Heavy- and light-chain substitutions in an antibody against bacterial ThiS

The target is the thiamine biosynthesis protein ThiS, from Bacteria; the sequence shown may be one domain of it.
Target sequence: MVKIIVNGESRELEDEINIVSLMETLGYEKDVGAVAVNMTFVPSAKYEEKMIKEGDEVEILAPVCGG
Starting antibody, heavy then light chain, each numbered sequentially from 1: VH: EVQLVESGGGLVQPGGSLRLSCAASGFTLSDYQMHWVRQAPGKGLEWVAYIRANVDRTDYADSVKGRFTISADTSKNTAYLQMNSLRAEDTAVYYCARTEIKLTPDGFTLDWYWGQGTLVTVSS VL: DIQMTQSPSSLSASVGDRVTITCRASQDIDGSLAWYQQKPGKAPKLLIYSADTLQSGVPSRFSGSGSGTDFTLTISSLQPEDFATYYCQQLESLPLTFGQGTKVEIK

Predicted structure:
Amino acid sequence: MVKIIVNGESRELEDEINIVSLMETLGYEKDVGAVAVNMTFVPSAKYEEKMIKEGDEVEILAPVCGG
Amino acid sequence: EVQLVESGGGLVQPGGSLRLSCAASGFTLSDYQMHWVRQAPGKGLEWVAYIRANVDRTDYADSVKGRFTISADTSKNTAYLQMNSLRAEDTAVYYCARTEIKLTPDGFTLDWYWGQGTLVTVSS
Amino acid sequence: DIQMTQSPSSLSASVGDRVTITCRASQDIDGSLAWYQQKPGKAPKLLIYSADTLQSGVPSRFSGSGSGTDFTLTISSLQPEDFATYYCQQLESLPLTFGQGTKVEIK
């Protein structure tokens, strides 16, 4: 189990996942937004390679899918 | 306007205790990461601890784990650093700080708001 | 823990000089690096975040570069008000760690 913060709220994940998978899990559209991890901007080209780990603080600005 | 005012510093003997306060105004403290950063006289900066009170998250530098406790009182909009088992190497100016990030479709900004610092001297 | 090593520890330079300060991380921090300026008796001031992004209100003579483990702060033309100690800080993971600082003195 991995505990993180997303947009100021606690979340638990089964394992470490990349930003693409995180956004899918949380119901965000990944192609039209912006992400920062631990006070650092993450370009969309790096979403697949950036892994989210225990204790990470994530800010996501993106539309919610299926809304 | 954002303002942070530290207080509670002073002279204390080794093994003693002291509680620092960081009174916040212009924002709701529990919505942000609040940090303590210290600087020994003539030395560099050392991150000490942080709290994100809305999610009950805290963490500490290894040098203070088990001796220092960061906390917040949301009704007073104030963060605290309880320092126990103080040592001479804990002598420093202690800064309270808030981080702010803004994420927009076009970019990202980061800012740190700092207090004035409060001096803690641990000496016999 | 990620250790940050700055070089040099101090330097003396004249007004108008180009000044370069380096910072090395003990492991890959991607671009998660900030630079601070601190004058005696004052809290640190954020100059650069995300390795190369200037904070609002910071003069354009300051610039940052680097990625991974090696980072550089450059002052293209040193001014009298740039007399200070400069710190790098990694923001990749807790504990957040600073370099030991570089003191810039004007001759």
Structures and binding effects alike are computed here, not measured, and may be wrong.

What is the expected binding outcome of heavy R52->S/R57->H/light S32->L/S50->Q?
Prediction: Probably strongly diminished binding. The starting design remains the best design so far. In its heavy CDR2, R52 forms salt bridges with the target's E57 and E59, and R57 forms one with E57. In the light chain, S32 (CDR1) hydrogen-bonds to target T40, and S50 (CDR2) lies near T40 and F41. The mutant gives no pose worth trusting, so its new contacts are unknown. Losing two positive charges opposite acidic residues probably hurts.

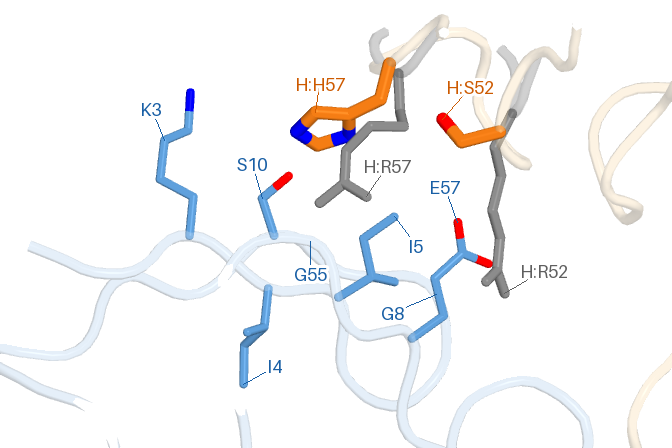
Heavy R52->S and R57->H, laid onto the earlier design's pose, with old side chains gray, new ones orange and target residues such as I5, G55 and E57 blue. In every panel, a dashed line is a polar contact in that particular model; some don't hold up in repeat predictions, and the text doesn't count them.

Should light S50->A/L96->I be considered a gain-of-binding variant?
Prediction: No, it probably loses binding. The mutant is set aside. S50, in CDR2, has only slight contact with the target's T40 and F41, and L96, in CDR3, is at the fringe of M39. Both substitutions are modest in size, and the modelled pose is too uncertain to read. The contacts do not explain the loss.

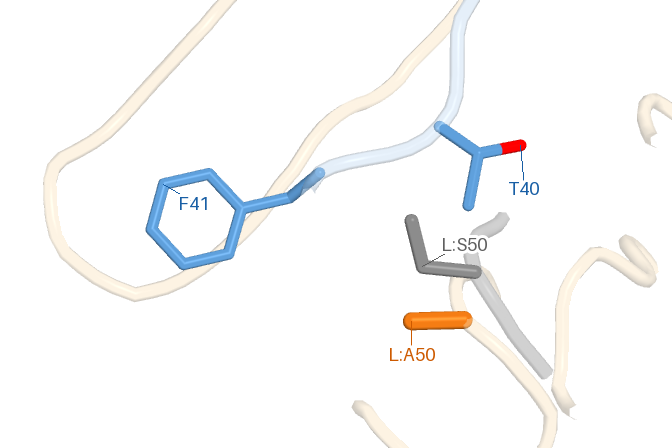
Light S50->A, laid onto the earlier design's pose, near target T40 and F41.

Does the binder bind the target better with heavy P105->H/F108->I/light S50->T/L91->A?
Prediction: No, probably much worse. The best design so far is unchanged. In heavy CDR3, P105 packs against target L61, while F108 covers A36, M39, T40 and F41. Light L91, in CDR3, also rests on M39. The mutant's pose cannot be relied on. Shrinking the nonpolar side chains at heavy 108 and light 91 may uncover the M39 area, but the four substitutions are not separated.

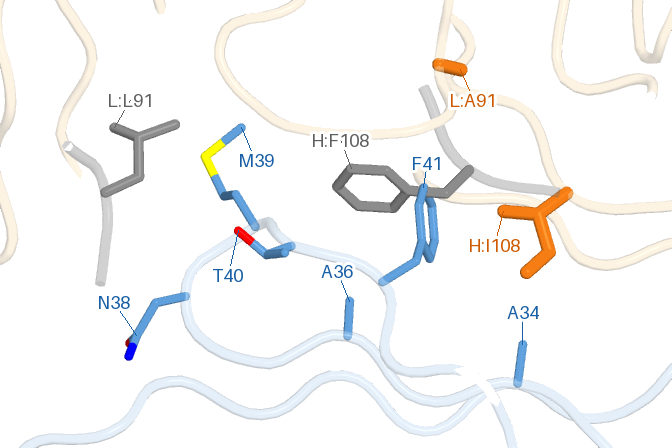
Heavy F108->I and light L91->A near target A36, M39, T40 and F41.

What is the expected binding outcome of heavy V55->F/L103->M/T104->V/F108->I?
Prediction: Probably strongly diminished binding. None of these substitutions is kept. V55, in CDR2, touches the target's I5 and E9. The other three are in CDR3, where L103 reaches the nonpolar A34, V35, A36, F41, I60 and L61 as well as E59, T104 is close to A34 and L61, and F108 covers M39 and F41. All four replacements are nonpolar, so lost greasiness is not an obvious cause. Without a dependable pose, a poorer fit is only a guess.

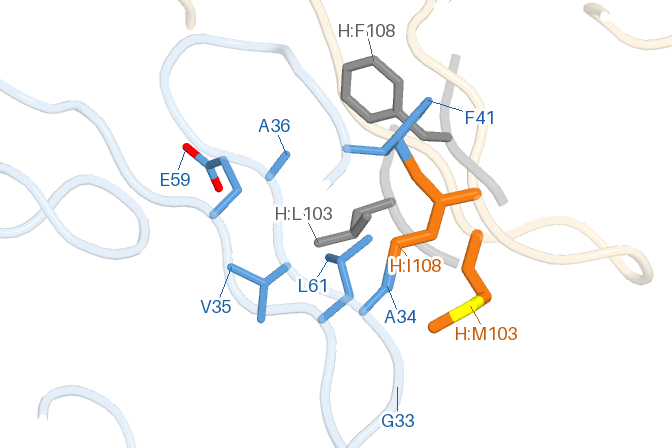
Heavy L103->M and F108->I beside target A34, V35, F41, E59 and L61.

Should heavy I101->Q/light S32->N/L91->D/S93->A be considered a gain-of-binding variant?
Prediction: No, it probably loses binding. The starting design still leads. Heavy I101 (CDR3) and light L91 (CDR3) both pack against target M39, and I101 also meets E59. Light S32 hydrogen-bonds to T40, and S93 is near K53. The new pose is unclear. Placing polar Q and charged D beside nonpolar M39 is a plausible reason for the loss, though no single substitution can be blamed.

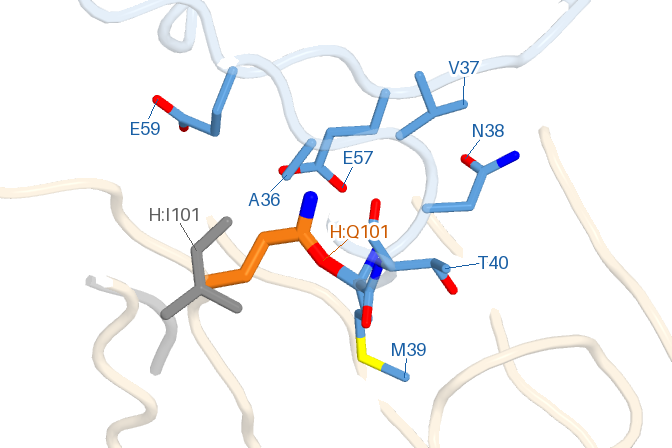
Heavy I101->Q near target M39, E57 and E59.

Does the binder bind the target better with heavy T104->I/light L91->W?
Prediction: No, probably worse. The mutant is not carried forward. Heavy T104 makes only marginal contact with the target's A34 and L61, whereas light L91 packs against M39. Tryptophan is nonpolar enough for M39 but much larger than leucine, so crowding is possible. With no credible pose for the mutant, that remains unconfirmed.

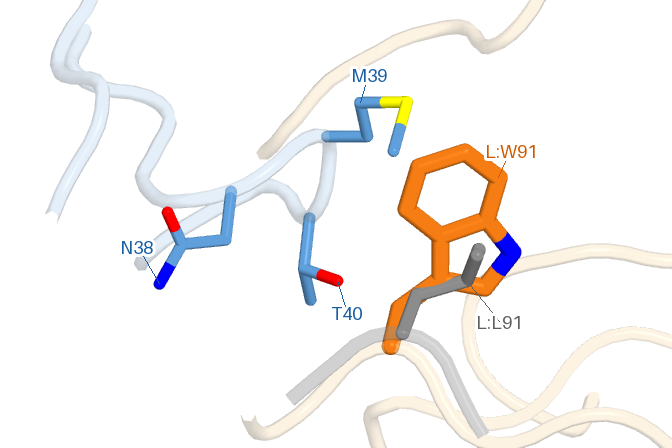
Light L91->W, laid onto the earlier design's pose, near target N38, M39 and T40.

What is the expected binding outcome of heavy Q33->H/light S32->H?
Prediction: Probably diminished binding. The best design so far holds. Heavy H33, in CDR1, keeps the hydrogen bond to target E57 and adds packing on M39. Light H32 trades the hydrogen bond to T40 for packing on F41. The whole pose shifts, however: heavy Y50 leaves E57 for M39, and heavy R52 loses its salt bridge with E59. Those lost polar and charged contacts probably outweigh the new packing.

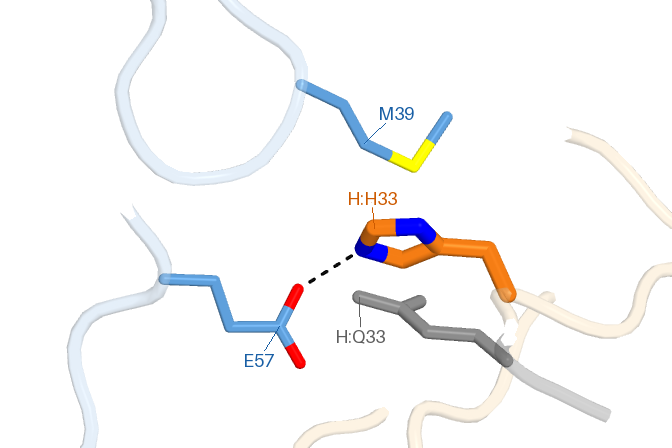
Heavy Q33->H near target M39 and E57.

Should heavy R57->W/P105->Y be considered a gain-of-binding variant?
Prediction: Yes, it probably gains binding. Both substitutions are carried forward. W57 gives up R57's salt bridge with target E57 and its hydrogen bond to the backbone of G55, but packs along K3, I4, I5 and G55. Y105 keeps L61 and adds G33. Heavy R52 also loses its salt bridge with E59. The gain probably comes from broad aromatic packing, although the two substitutions were not tested apart.

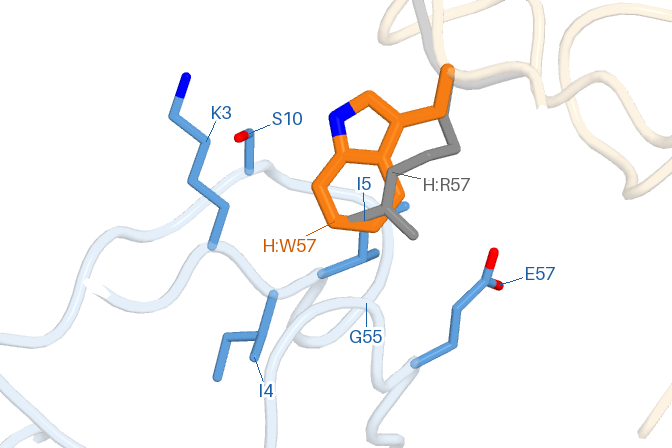
Heavy R57->W beside target K3, I4, I5, G55 and E57.

Does the binder bind the target better with heavy T99->E/T104->Y?
Prediction: No, probably much worse. The design with W57 and Y105 remains best. Both substitutions are in CDR3, and their own contacts hardly change: E99 still packs against target M39, and Y104 stays at the margin of A34 and L61. The differences lie elsewhere. Heavy Y50 loses its hydrogen bond to E57, N54 loses one to the backbone of G8, and I101 no longer packs against E59. New contacts include a salt bridge from light D30 to K46. The scattered losses may contribute, but they do not clearly explain so large a drop.

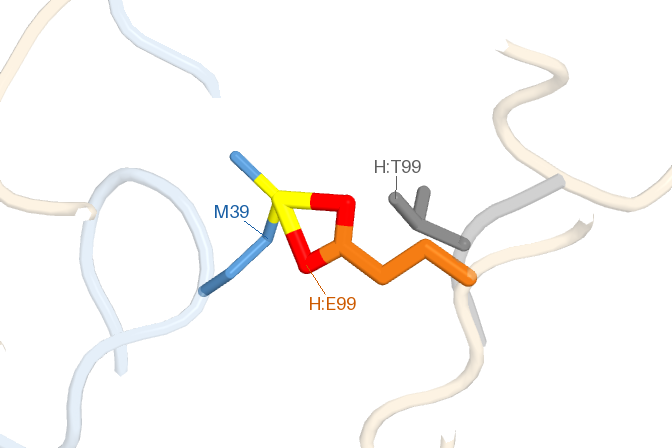
Heavy T99->E near target M39.

What is the expected binding outcome of heavy I101->D/light G31->N?
Prediction: Probably unchanged binding. The mutant does not replace the best design so far. In heavy CDR3, D101 loses the packing of I101 against target M39 and E59 and puts a negative charge close to E59's own. In light CDR1, N31 gains a hydrogen bond to the backbone of F41. One plausible reading is that the unfavorable charge and the new hydrogen bond roughly cancel.

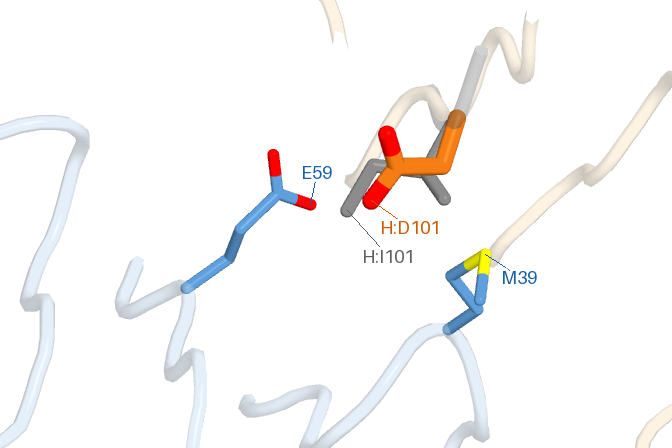
Heavy I101->D near target M39 and E59.

Should heavy Q33->R/F108->L/light G31->N/S32->G be considered a gain-of-binding variant?
Prediction: Yes, it probably gains binding. All four substitutions join the best design so far. Heavy R33 turns a hydrogen bond with target E57 into a salt bridge and still packs against M39. L108 covers the same A36, M39, T40 and F41 as F108 did. Light N31 hydrogen-bonds to the backbone of F41, while G32 gives up S32's hydrogen bond to T40. Opposite charges at R33 and E57 probably help, but the shares of the four are unknown.

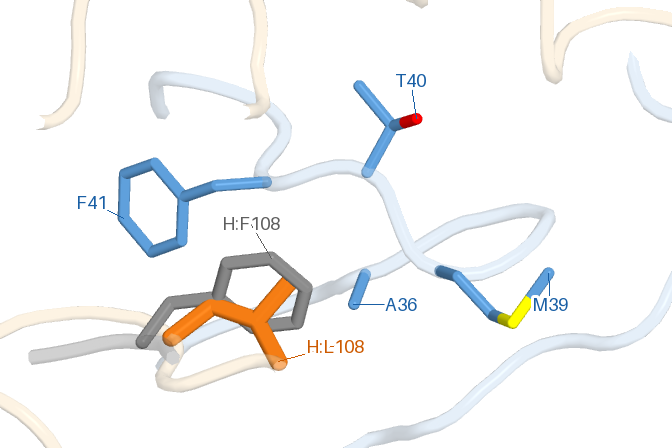
Heavy F108->L beside target A36, M39, T40 and F41.

Does the binder bind the target better with heavy V55->N/L103->S/G107->H/light S93->Y?
Prediction: No, probably much worse. Nothing is carried forward. Heavy V55 packs against the target's I5, and L103 fills a mostly nonpolar area formed by A34, V35, F41, I60 and L61, next to E59. Heavy G107 and light S93 are only peripheral, near F41 and K53. The mutant has no reliable pose. Small, polar serine is probably a poor substitute for leucine in that area, and N55 is likewise more polar than the valine it replaces.

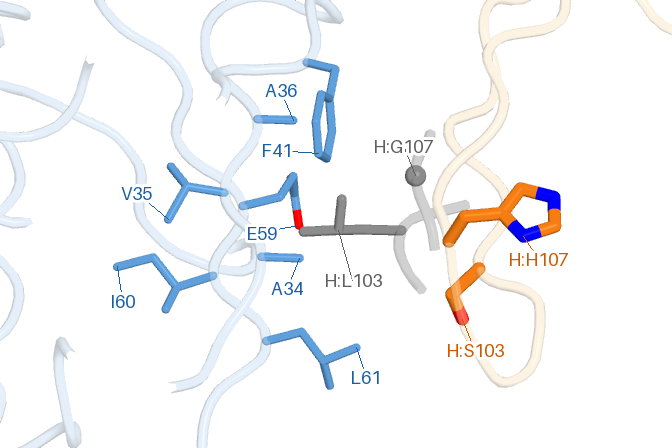
Heavy L103->S and G107->H, laid onto the earlier design's pose, near target A34, V35, F41, I60 and L61.

What is the expected binding outcome of heavy R33->H/I101->G/L103->F/light S93->N?
Prediction: Probably strongly diminished binding. The best design so far keeps R33, I101, L103 and S93. H33 still hydrogen-bonds to target E57 but loses the salt bridge and the packing on M39. G101 has almost no contact left with M39 or E59. F103 stays in the nonpolar area, losing I60 and gaining A36, and light N93 gains a hydrogen bond to K53. Heavy Y50 also loses its hydrogen bond to E57, and Y105 its packing on G33 and L61. The lost charge pairing and side-chain bulk probably count for more than the contact with K53.

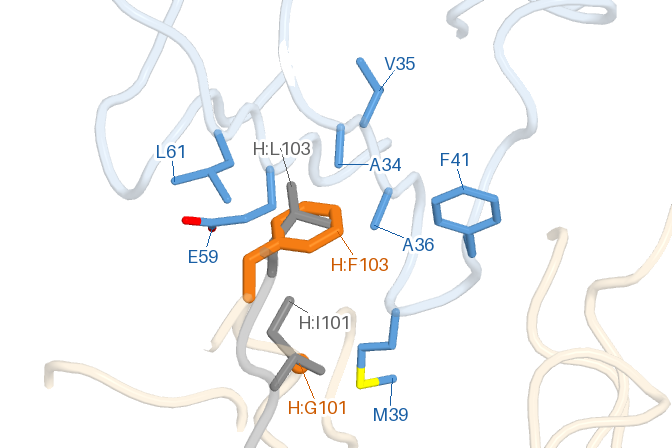
Heavy L103->F and I101->G near target A34, V35, M39, F41 and E59.

Should heavy L103->S/Y105->I/L108->V/light E92->H be considered a gain-of-binding variant?
Prediction: No, it probably loses a great deal of binding. The mutant is dropped. The pose shifts, with S103 hydrogen-bonding to the backbone of target A62 and packing on V64. I105 has only faint contact with V64, and V108 keeps F41 but not A36, M39 or T40. Light H92 (CDR3) keeps a backbone hydrogen bond to N38 and reaches K50, but the salt bridges of E92 with K50 and K53 are gone. Reduced nonpolar cover and lost charge pairs probably act together.

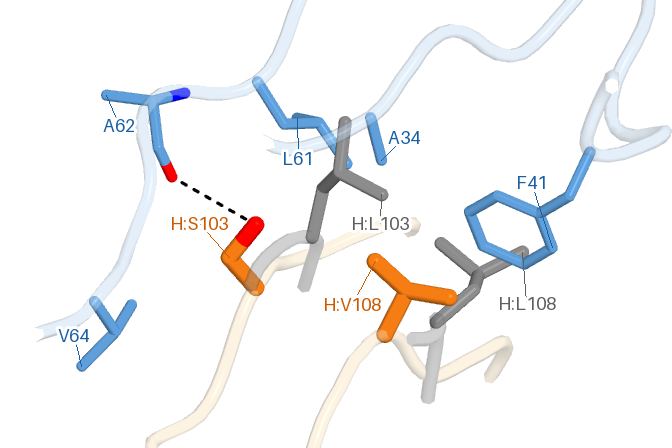
Heavy L103->S and L108->V, with the old binder laid onto the new pose, near target A34, F41, L61, A62 and V64.

Does the binder bind the target better with heavy W57->Y/T104->S/Y105->P/L108->F?
Prediction: No, probably worse. W57, T104, Y105 and L108 all stay. Y57 packs against the target's I5 and E57 but no longer covers K3, I4 or G55. P105 keeps L61 and loses G33. S104 and F108 touch the same target residues as before, so any effect they have is not visible in their contacts. The smaller packing surfaces at 57 and 105 are the likelier reason, though not an isolated one.

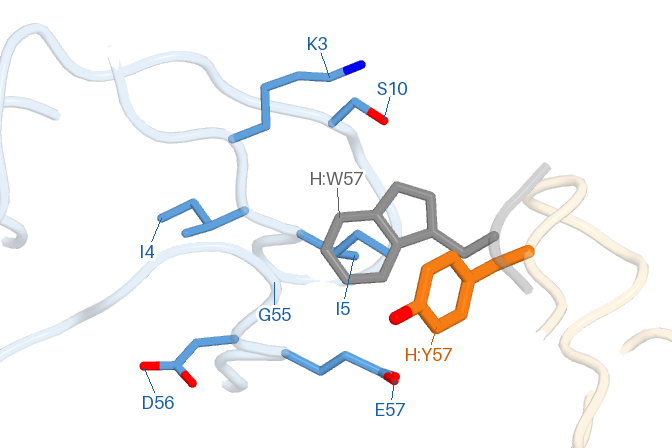
Heavy W57->Y beside target K3, I4, I5, G55 and E57.

What is the expected binding outcome of heavy R52->Y/L103->D/G107->V/L108->G?
Prediction: Probably strongly diminished binding. The best design so far is untouched. Y52 packs against target I5 and G8 but cannot replace R52's salt bridges with E57 and E59. D103 retains only L61 from the wide nonpolar contact of L103. V107 finds no lasting contact, and G108 has little left to offer A34, F41 or L61. Charge is probably lost where it is useful and added where the surroundings are mostly nonpolar.

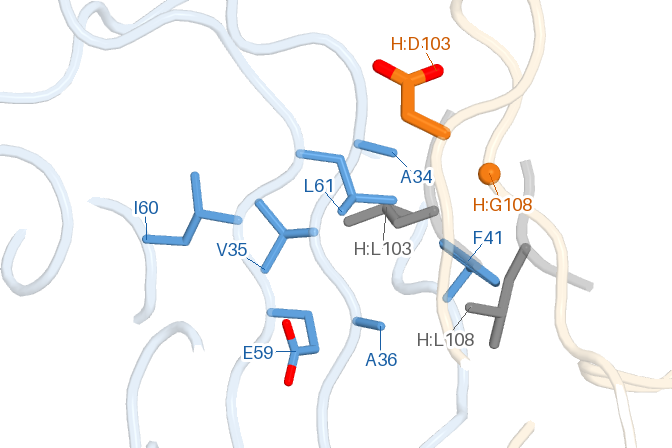
Heavy L103->D and L108->G near target A34, V35, A36, F41 and L61.

Should heavy Y105->W/light S50->N be considered a gain-of-binding variant?
Prediction: No, it probably loses a great deal of binding. Y105 and S50 are retained. W105 actually widens its packing, from the target's G33 and L61 to A62 and P63 as well. Light N50, however, loses S50's hydrogen bond to the backbone of F41. Elsewhere, heavy R52 moves off I5, I101 off E59 and L108 off A36, and light D30 comes close to the like-charged E49. More packing at one position evidently need not improve the predicted whole, but the contacts do not show which substitution matters more.

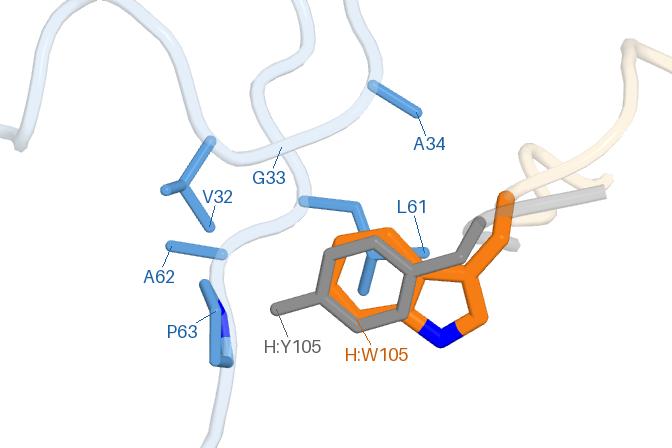
Heavy Y105->W near target G33, L61, A62 and P63.

Does the binder bind the target better with heavy I101->D/light L94->R?
Prediction: Yes, probably better. Both substitutions are carried forward. D101 still packs against target M39 but again brings a negative charge near E59. In light CDR3, L94 had no steady contact, whereas R94 forms a salt bridge with E57 and hydrogen-bonds to the backbone of G55. Since I101->D looked neutral earlier alongside another substitution, R94's opposite charge is the likelier source of the gain, though this is not proven.

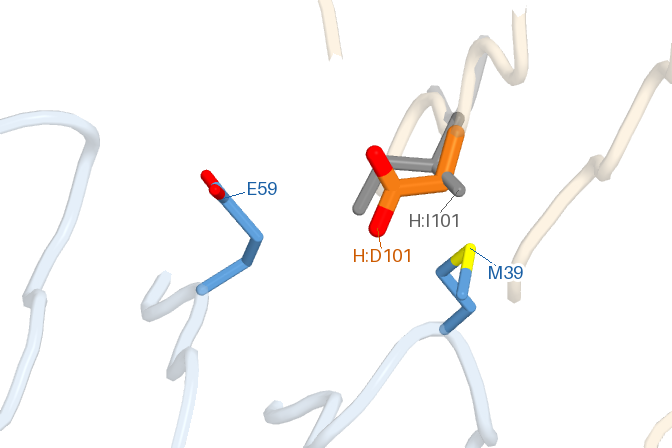
Heavy I101->D near target M39 and E59.

This last mutant is the overall best. It carries heavy Q33->R/R57->W/I101->D/P105->Y/F108->L and light G31->N/S32->G/L94->R, and is predicted to bind far better than the starting antibody, with a confident modelled pose.
Final antibody, heavy then light chain: VH: EVQLVESGGGLVQPGGSLRLSCAASGFTLSDYRMHWVRQAPGKGLEWVAYIRANVDWTDYADSVKGRFTISADTSKNTAYLQMNSLRAEDTAVYYCARTEDKLTYDGLTLDWYWGQGTLVTVSS VL: DIQMTQSPSSLSASVGDRVTITCRASQDIDNGLAWYQQKPGKAPKLLIYSADTLQSGVPSRFSGSGSGTDFTLTISSLQPEDFATYYCQQLESRPLTFGQGTKVEIK

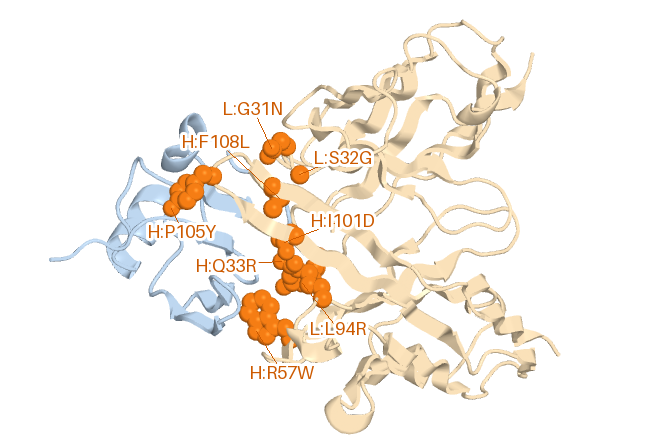
The whole final complex, with the target pale blue, the binder pale orange and the side chains that differ from the start shown as orange spheres.

What does this target want from a binder? The predictions favor positive charge around target E57 and E59. Heavy R33 and R52 and light R94 supply it; H at 33, and S or Y at 52, appear only in mutants that lose binding. Light E92 offers the opposite match, pairing with K50 and K53, and its one replacement, H, comes in a losing group.

The nonpolar area around A34, V35, F41, I60 and L61 favors leucine at heavy 103. M, S, F and D all accompany large losses, always with other substitutions. At heavy 108, L is the best choice seen; F also served in earlier designs, while I, V and G occur only in losing groups. M39 favors nonpolar contact from light L91, where A, D and W all fare badly in combination.

Heavy 57 favors a broad aromatic side chain along K3, I4, I5 and G55, with W ahead of Y and H in the combinations tried. Heavy 105 favors Y; P, H, I and W look less promising, so extra size is not a dependable route. Light N31 and S50 add hydrogen bonds to the backbone of F41.

The main things to avoid are removing arginines that face the acidic residues, putting small or charged side chains at heavy 103, and trimming heavy 108. Heavy D101 is tolerated despite its like charge near E59, so it is not a reason to add more acid there. Because nearly every substitution was tested in company, these are leanings rather than rules.